The binder, an antibody Fv, covers a largely helical face and an adjoining loop of its target, an HPt domain-containing protein from Planctomycetota. Every structure and every change in binding described here is computed, not measured.

Target sequence: MTGTPTKSEPLCSLLGEDPELRDIVELFVEEMAERISSLLDGLNGSDWEGLRRRAHQLKGAAGSYGFPPITDSASRLEEAIRKSHPEGEIRRLVEELVDLCGRAQAAP

Starting Fv: VH: EVKLLESGGGLVQPGGSLKLSCAASGFNFSLLWMNWVRQAPGKGLEWIGEINPDSTTINYTPSLKDKFIISRDNAKNTLYLQMIKVRSEDTALYYCVRSIGGFEILLSWGQGTLVTVSA VL: QAVVTQESALTTSPGETVTLTCRSSTGIDPDGPYANWVQEKPDHLFTGLIGGTKNRLPGVPARFSGSLIGDKAALTITGAQTEDEAIYFCALAHGNSLVFGGGTKLTVL

Predicted starting complex, target first:
Amino acid sequence: MTGTPTKSEPLCSLLGEDPELRDIVELFVEEMAERISSLLDGLNGSDWEGLRRRAHQLKGAAGSYGFPPITDSASRLEEAIRKSHPEGEIRRLVEELVDLCGRAQAAP
Amino acid sequence: EVKLLESGGGLVQPGGSLKLSCAASGFNFSLLWMNWVRQAPGKGLEWIGEINPDSTTINYTPSLKDKFIISRDNAKNTLYLQMIKVRSEDTALYYCVRSIGGFEILLSWGQGTLVTVSA
Amino acid sequence: QAVVTQESALTTSPGETVTLTCRSSTGIDPDGPYANWVQEKPDHLFTGLIGGTKNRLPGVPARFSGSLIGDKAALTITGAQTEDEAIYFCALAHGNSLVFGGGTKLTVL
């Protein structure tokens, strides 16, 4: 039985109404596949400090590119790693963050 | 049209203080990171620091920490740079720069305001 | 602190491909070597070209591209034009701060 598919609305940037900023946000969104891959590689390789660094960077970048839910998720992941939370919780938080990143769009 | 206009520069004596302003228009100032950069005469660029939209994160070039205070007033669309106990080496054009991703992408630059530190 | 090094001067001709480089004394951070390239024209007219290492900013001609080549950030101008004569600064991230290089004066003859 496959897991329940996530019914996810696109996550649109707060900056999307400004055409110049929308174009720049598009560049950030296009890089998201690489950020997702980097998170998954860190998780699969048990590189917890690398994973924490990537979460920290994404926390800052996502807020600046107008994606508060990604900032919030990245912040929780960074904190869980910093406080040495159980590996299962860290895996769940990575999966949550990856899902949000996959839904990111510059505009509707 | 995006506009960044620095002001408040001028002649100041060593040991004095000066507060620079950058008036922003043509974009939603409250959503963007802002930066200060300076260029001394005949020299290259030096990044001073950055401030995020809600002022909860402010970063400085380490050697310039304690010489400058960056602040912003989103209601007035204005960025500030407080200069403390200026020295002759602080003579420069001071630019405000808007950015995305913190300093990941430096966007629009102002035209600069000149600070001259002279006895 | 980190020192960011650029070529002091380069000369090219219209139509030629030229690459400017930018290197940190402490190396490029593999997790985010957030390189910016900025053009300075007279009189102190600064224009952002590239951010995030490879992202061309809106309105910047397609002949400008950013990349990493080995341990250096690079700005490539494919088919240089006389109007590209300018000073080009790079800036590299170092921890929570940004460090500019000394700038490369590009002459197009």

Numbering is sequential along each chain. Binder residues are marked HC (heavy chain) or LC (light chain), and unmarked residues belong to the target.

In the starting model, HC Ile100 in CDR-H3 rests against Leu15, Ile24 and Tyr65, while HC Arg98 pairs with Glu20. LC Asp31 in CDR-L1 forms salt bridges with Arg53 and Arg54. Each variant is compared with the parent sequence, meaning the best design up to that point.

When HC I100A, HC F103E and LC G32D are introduced, the predicted complex is weaker. HC Ala100 only grazes Leu21 and Ile24, giving up the isoleucine's hydrophobic contacts. HC Glu103 finds no steady partner, LC Asp32 just reaches His56, and LC Asp31 loses Arg54. The lost packing is a plausible cost, but no mutation is isolated. The parent sequence stays.

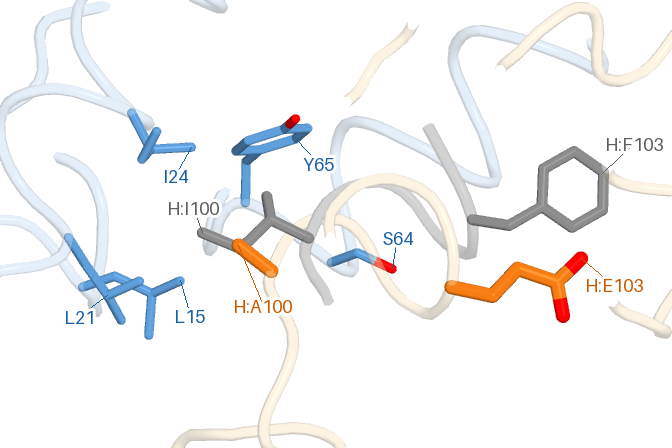
HC I100A and HC F103E near target Leu15, Ile24 and Tyr65, with old side chains in gray, new ones in orange and target residues in blue. These views use one predicted model apiece and draw its polar contacts as dashes; the text counts only contacts that most of the models share.

Combining HC F103E, LC G32D and LC N55I likely favors complex formation, according to the prediction. Neither new acid makes a steady contact. In CDR-L2, LC Asn55 lies against Leu27, whereas the isoleucine brushes Ile24, Leu27 and Tyr65, nonpolar surroundings that may suit it better. HC Ile100, retained this time, adds contacts with Leu21 and Ser64. The credit cannot be divided, and all three mutations enter the parent sequence.

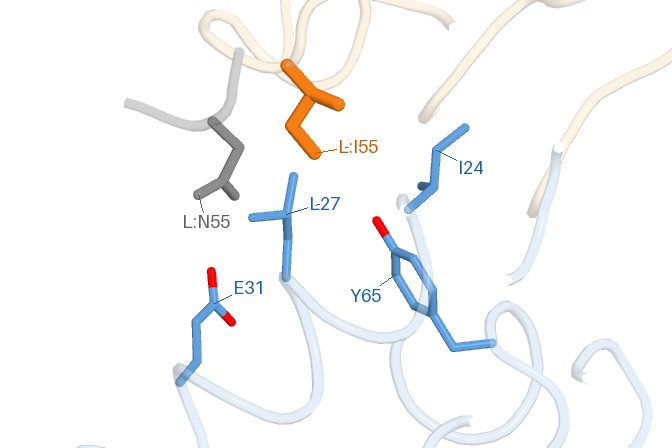
LC N55I beside target Ile24, Leu27 and Tyr65.

The HC I100R and HC G101S variant is predicted to bind far less strongly. In the parent sequence, HC Ile100 sits among Leu21, Ile24, Ser64 and Tyr65, with HC Gly101 skimming Ser64. The variant yields no reliable bound structure, so its contacts are unknown. A long, charged arginine may fit poorly in this mostly hydrophobic site, and serine may restrict the loop. The pair is dropped.

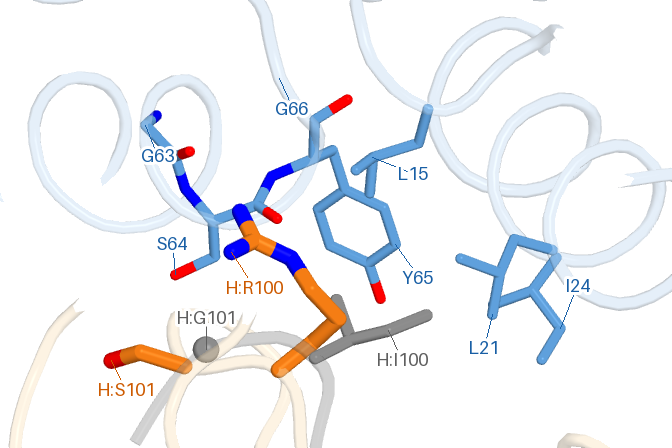
HC I100R and HC G101S laid onto the parent sequence's pose, near target Leu21, Ile24, Ser64 and Tyr65.

With HC I105A in CDR-H3, predicted binding holds about level. The alanine gives up the isoleucine's contact with Tyr65, but neighboring HC Glu104 settles against Ala61 and Tyr65, which may compensate. The parent sequence keeps isoleucine.

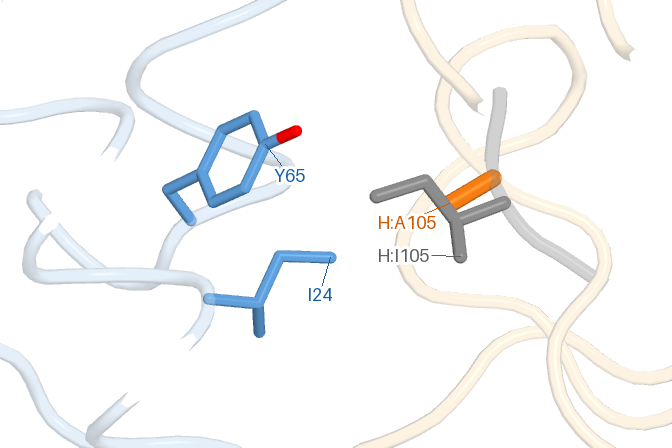
HC I105A with target Ile24 and Tyr65.

Built from the parent sequence, the HC L31K and HC E104H variant is computed to be neither clearly stronger nor weaker. In CDR-H1, HC Lys31 preserves the leucine's contact with Leu15, as its long aliphatic stem allows, and hydrogen bonds to the Leu14 backbone. HC His104 loses the glutamate's faint contacts around Ser64. HC Glu103 gains a salt bridge with Arg35, while HC Ile100 leaves Leu21. Neither mutation is kept.

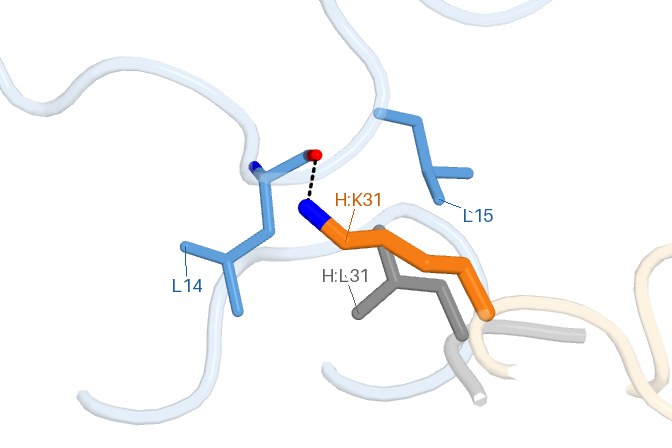
HC L31K next to target Leu14 and Leu15.

When HC L107Y is introduced in CDR-H3, the modelled complex is weaker. The leucine only skims Leu21 and Ile24, whereas the tyrosine lies against Glu20 and Leu21 and hydrogen bonds to Glu20. These added contacts do not explain the loss. One possible cost lies elsewhere, since LC Asp31 now sits near the like charge of Glu49. Leucine is retained.

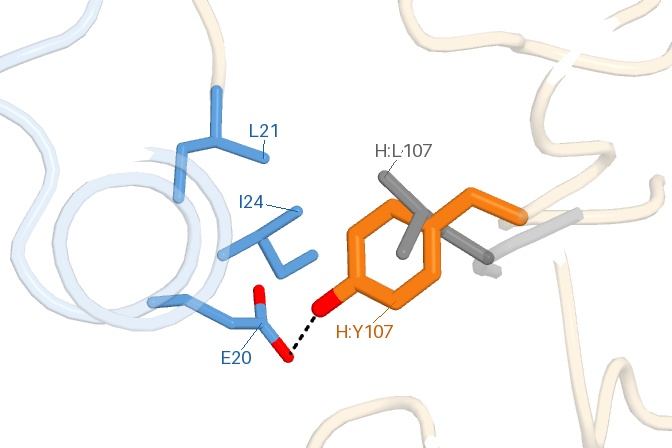
HC L107Y with target Glu20, Leu21 and Ile24.

Pairing HC F27L with HC L107F is predicted to leave complex formation essentially unaffected. HC residue 27, in CDR-H1, just brushes Asp18 before and after. HC Phe107 makes fuller contact with Leu21 and Ile24 than leucine does, although HC Ile100 loses Leu21. An aromatic ring therefore seems to fit here, and the tyrosine's hydroxyl may be what sets it apart, though HC F27L clouds the comparison. The parent sequence is unchanged.

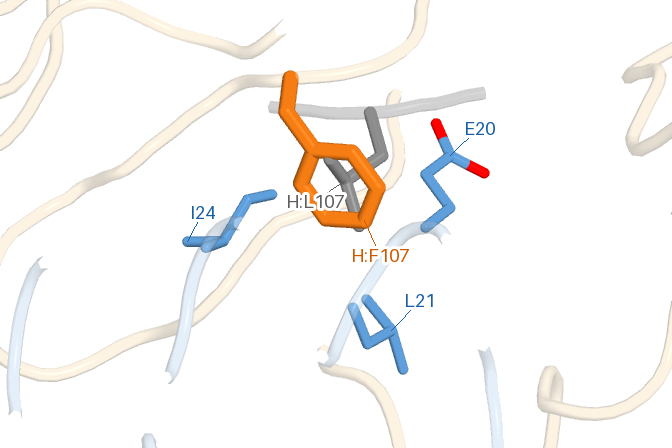
HC L107F with target Glu20, Leu21 and Ile24.

The HC G102H variant probably binds about as strongly, by the model's estimate. Glycine and histidine alike only graze Ser64, suggesting that this CDR-H3 position has room for a side chain but offers histidine no partner. HC Arg98 gains a salt bridge with Asp18, to no clear benefit. Glycine stays.

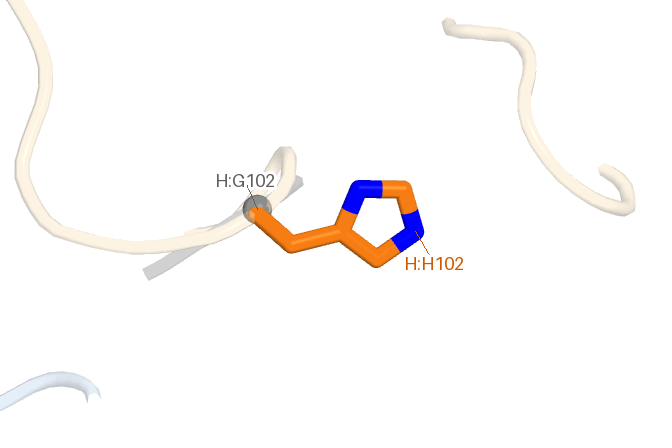
HC G102H, with no target residue close enough to be drawn.

For LC A93V in CDR-L3, predicted binding improves. Neither alanine nor valine makes steady contact with the target, so the effect is presumably indirect, perhaps through firmer support of the neighboring loops. HC Trp33 and the HC Gly102 backbone now hydrogen bond to Ser64, and HC Glu103 pairs with Arg35, while HC Ile100 loses Leu21. The valine joins the parent sequence.

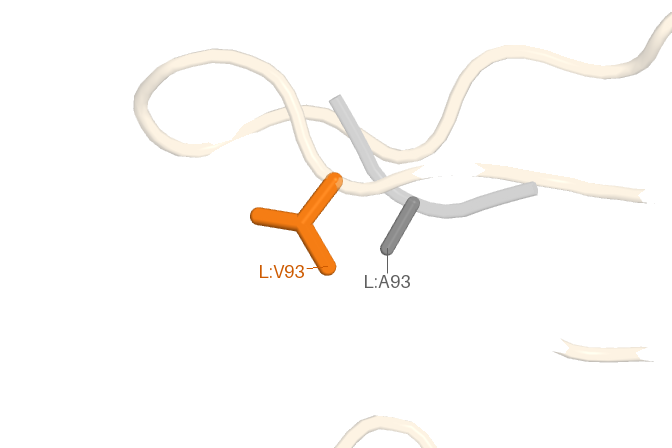
LC A93V, with no target residue near enough to appear.

The HC I100A and HC E104K variant, built from this new parent sequence, is the stronger binder in the prediction. HC Ala100 nestles against Leu21 and Ser64, relinquishing the isoleucine's contacts with Ile24 and Tyr65. HC residue 104 has no steady partner as either glutamate or lysine. HC Val2 in the framework now meets Pro19, HC Leu31 meets Leu14 and HC Arg98 lies against Glu20, although HC Trp33 and HC Gly102 lose their bonds to Ser64.

The smaller side chain may let the heavy chain reseat, and lysine may suit a target that is acidic overall. Since HC I100A also appears in an earlier, less favorable combination, any benefit from it seems to depend on context. Both mutations are carried forward.

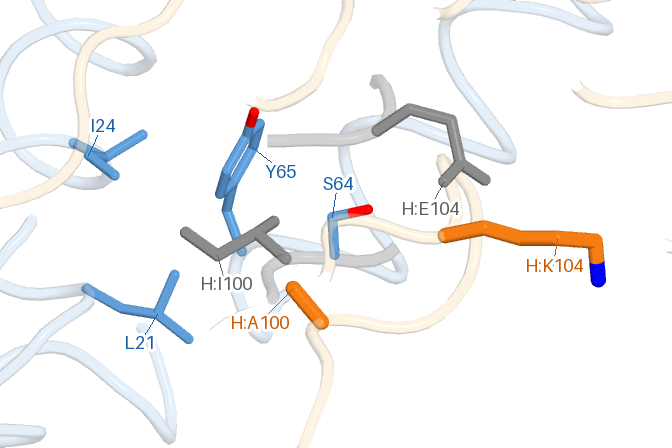
HC I100A and HC E104K with target Leu21, Ile24, Ser64 and Tyr65.

When HC F27R is introduced, the computed complex is weaker. The phenylalanine lightly touches Asp18 and Pro19, while the arginine makes no steady contact despite the nearby acid. HC Asn28 gains a hydrogen bond to Asp18, but HC Val2 loses Pro19 and HC Leu31 loses Leu14. As leucine is tolerated in an earlier pair, a hydrophobic residue here may help shape CDR-H1. Phenylalanine is kept.

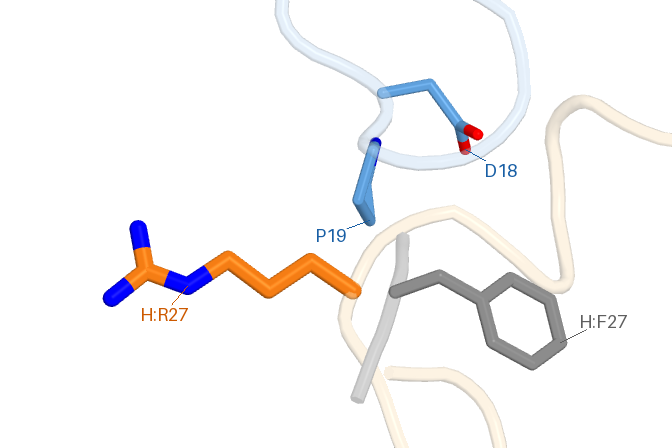
HC F27R near target Asp18 and Pro19.

Together, HC G102K, HC S108T and LC P30Y are predicted to disfavor complex formation. HC Lys102 leans on Gly60 and bonds to Ser64 through its backbone, where glycine only grazes both. HC Thr108 preserves the serine's hydrogen bonds to Glu20. LC Tyr30 stays against Arg53, but the proline's backbone bond to Gln57 is replaced by one to Arg53. LC Asp31 loses its Arg53 salt bridge and HC Gly101 its bond to Ser64. A disturbed CDR-L1 is one possible cause, and none of the mutations is kept.

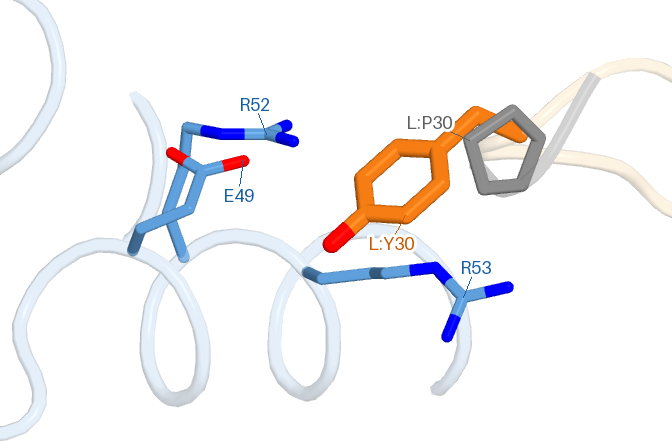
LC P30Y beside target Glu49, Arg52 and Arg53.

The HC E103Q variant is expected to bind about as strongly. In the current parent sequence, HC Glu103 rests on Ala61 and Tyr65, hydrogen bonds to Tyr65 and bonds to Ser64 through its backbone. Glutamine reproduces all of this, suggesting that shape and hydrogen bonding matter more here than charge. Glutamate remains.

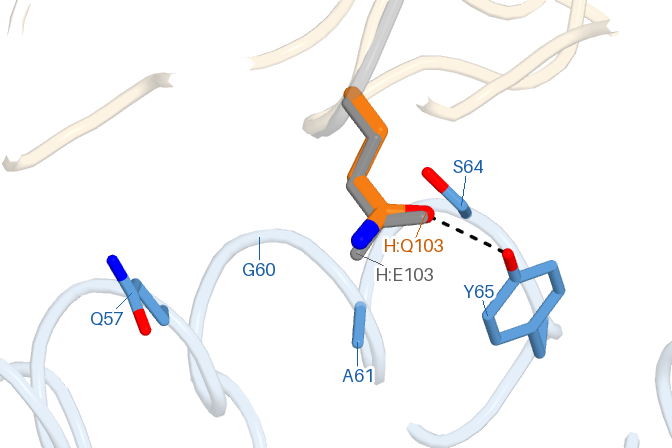
HC E103Q with target Ala61, Ser64 and Tyr65.

With HC L107V and LC Y34F, predicted binding worsens. The shorter valine still meets Glu20 and Leu21, while removing the hydroxyl from LC Tyr34 in CDR-L1 ends a light touch on Gln57. HC Val2 shifts from Pro19 to Glu20, HC Arg98 no longer lies against Glu20, and the Ser64 bond passes from HC Gly101 to HC Gly102. Either mutation could cause this resettling, and both are dropped.

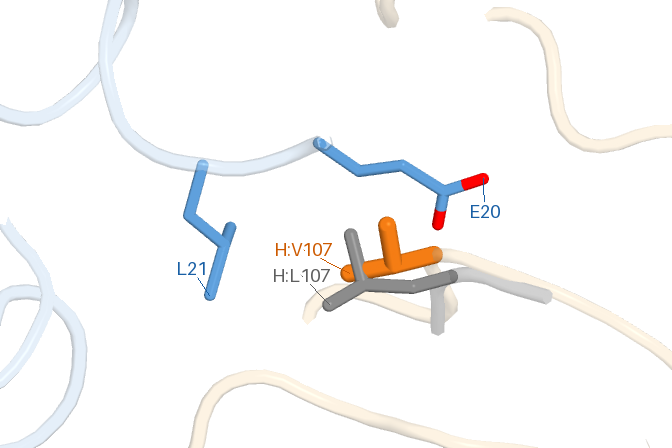
HC L107V against target Glu20 and Leu21.

Built from the same parent sequence, the HC A100M and HC G101S variant is the weaker binder in the model. Methionine keeps the alanine's contacts and extends to Tyr65, but HC Ile105 loses that same ring. HC Ser101 only brushes Gly63 and Ser64, without the glycine's backbone hydrogen bond. The contacts with Pro19 and Leu14 also disappear. Added bulk at either position may unseat the loop, and the pair is discarded.

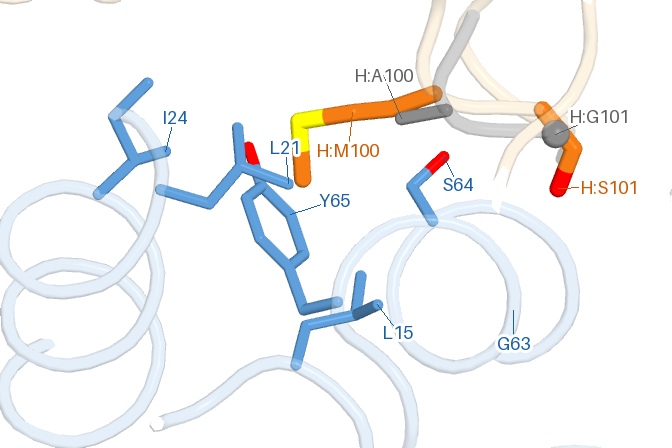
HC A100M and HC G101S near target Leu21, Gly63, Ser64 and Tyr65.

When LC P30L and LC D31S are introduced, the predicted complex is far weaker. LC Leu30 loses the proline's contacts with Arg53 and Gln57. LC Asp31 pairs with Arg52 and Arg53, rests on His56 and bonds to Gln57 through its backbone, whereas serine merely skims Arg53, Arg54 and Gln57. LC Asp32 also leaves His56. Losing both a negative charge beside the arginines and a loop-stiffening proline could explain the drop, though their shares are unknown. The parent sequence stands.

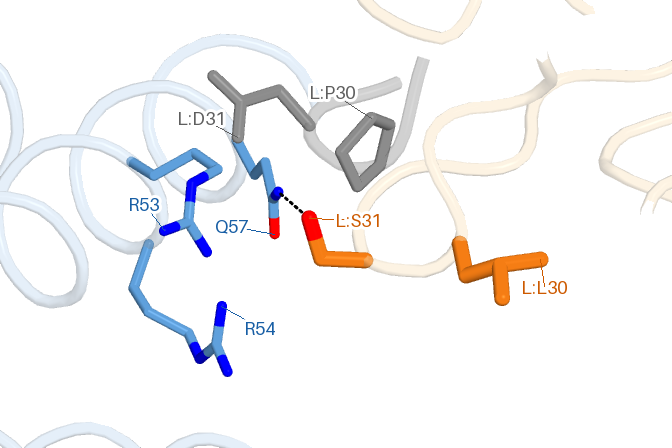
LC P30L and LC D31S near target Arg53, Arg54 and Gln57, with the old binder laid onto the new pose.

HC I105M likely leaves complex formation about unchanged in the model. Methionine lies against Tyr65 as isoleucine does, while the Ser64 bond moves from HC Gly101 to HC Gly102 and HC Leu107 loses Glu20. Given the earlier alanine result, this position seems permissive. Isoleucine stays.

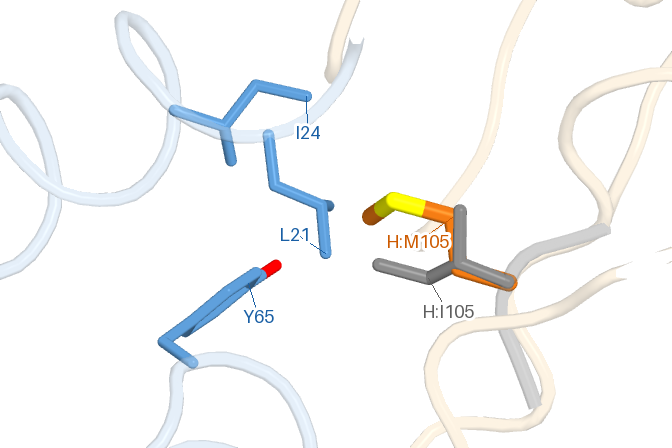
HC I105M with target Leu21, Ile24 and Tyr65.

The HC A100E variant is predicted to bind less strongly. Glutamate keeps the alanine's contacts with Leu21 and Ser64 and adds a hydrogen bond to Ser64, but HC Ile105 loses Tyr65. The new bond probably cannot repay the cost of placing a charge beside Leu21. Alanine is retained.

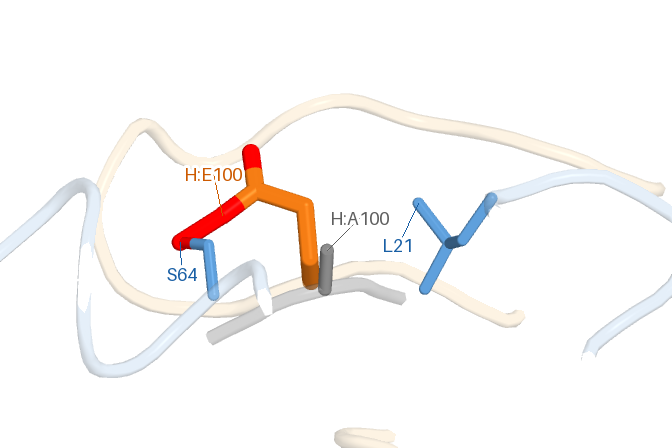
HC A100E between target Leu21 and Ser64.

The best design overall carries HC I100A, F103E and E104K with LC G32D, N55I and A93V. It is predicted to bind far better than the starting Fv, and its interface is modelled with confidence.

Final Fv: VH: EVKLLESGGGLVQPGGSLKLSCAASGFNFSLLWMNWVRQAPGKGLEWIGEINPDSTTINYTPSLKDKFIISRDNAKNTLYLQMIKVRSEDTALYYCVRSAGGEKILLSWGQGTLVTVSA VL: QAVVTQESALTTSPGETVTLTCRSSTGIDPDDPYANWVQEKPDHLFTGLIGGTKIRLPGVPARFSGSLIGDKAALTITGAQTEDEAIYFCALVHGNSLVFGGGTKLTVL

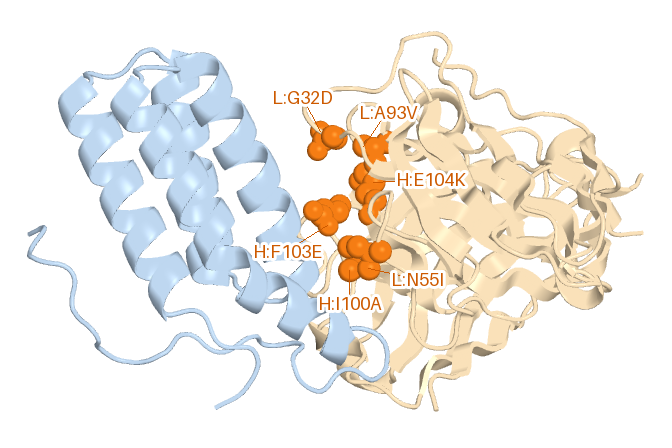
The whole final complex, with the target in pale blue, the binder in pale orange and side chains that differ from the start as orange spheres.

Against this target, the predictions favor a CDR-H3 fitted closely to Leu21, Ser64 and Tyr65. That means an uncharged residue at HC 100, with alanine preferred alongside HC Lys104, then glycine at HC 101 and glutamate or glutamine at HC 103. HC Arg98 and HC Ser108 supply polar partners for the acidic Asp18 and Glu20 region, with HC Leu107 and HC Leu31 covering nearby leucines. On the light chain, the favored arrangement is LC Pro30, Asp31 and Asp32 facing Arg52, Arg53, His56 and Gln57, with LC Ile55 on Ile24 and LC Val93 away from the target. HC 105 tolerates alanine or methionine.

The predictions disfavor charge at HC 100, arginine at HC 27 and tyrosine at HC 107. Replacing HC Gly101, LC Pro30 or LC Asp31 also looks risky, although each is tested only in combination. An added hydrogen bond is no guarantee of better predicted binding, so each mutation is best judged by what happens across the whole interface.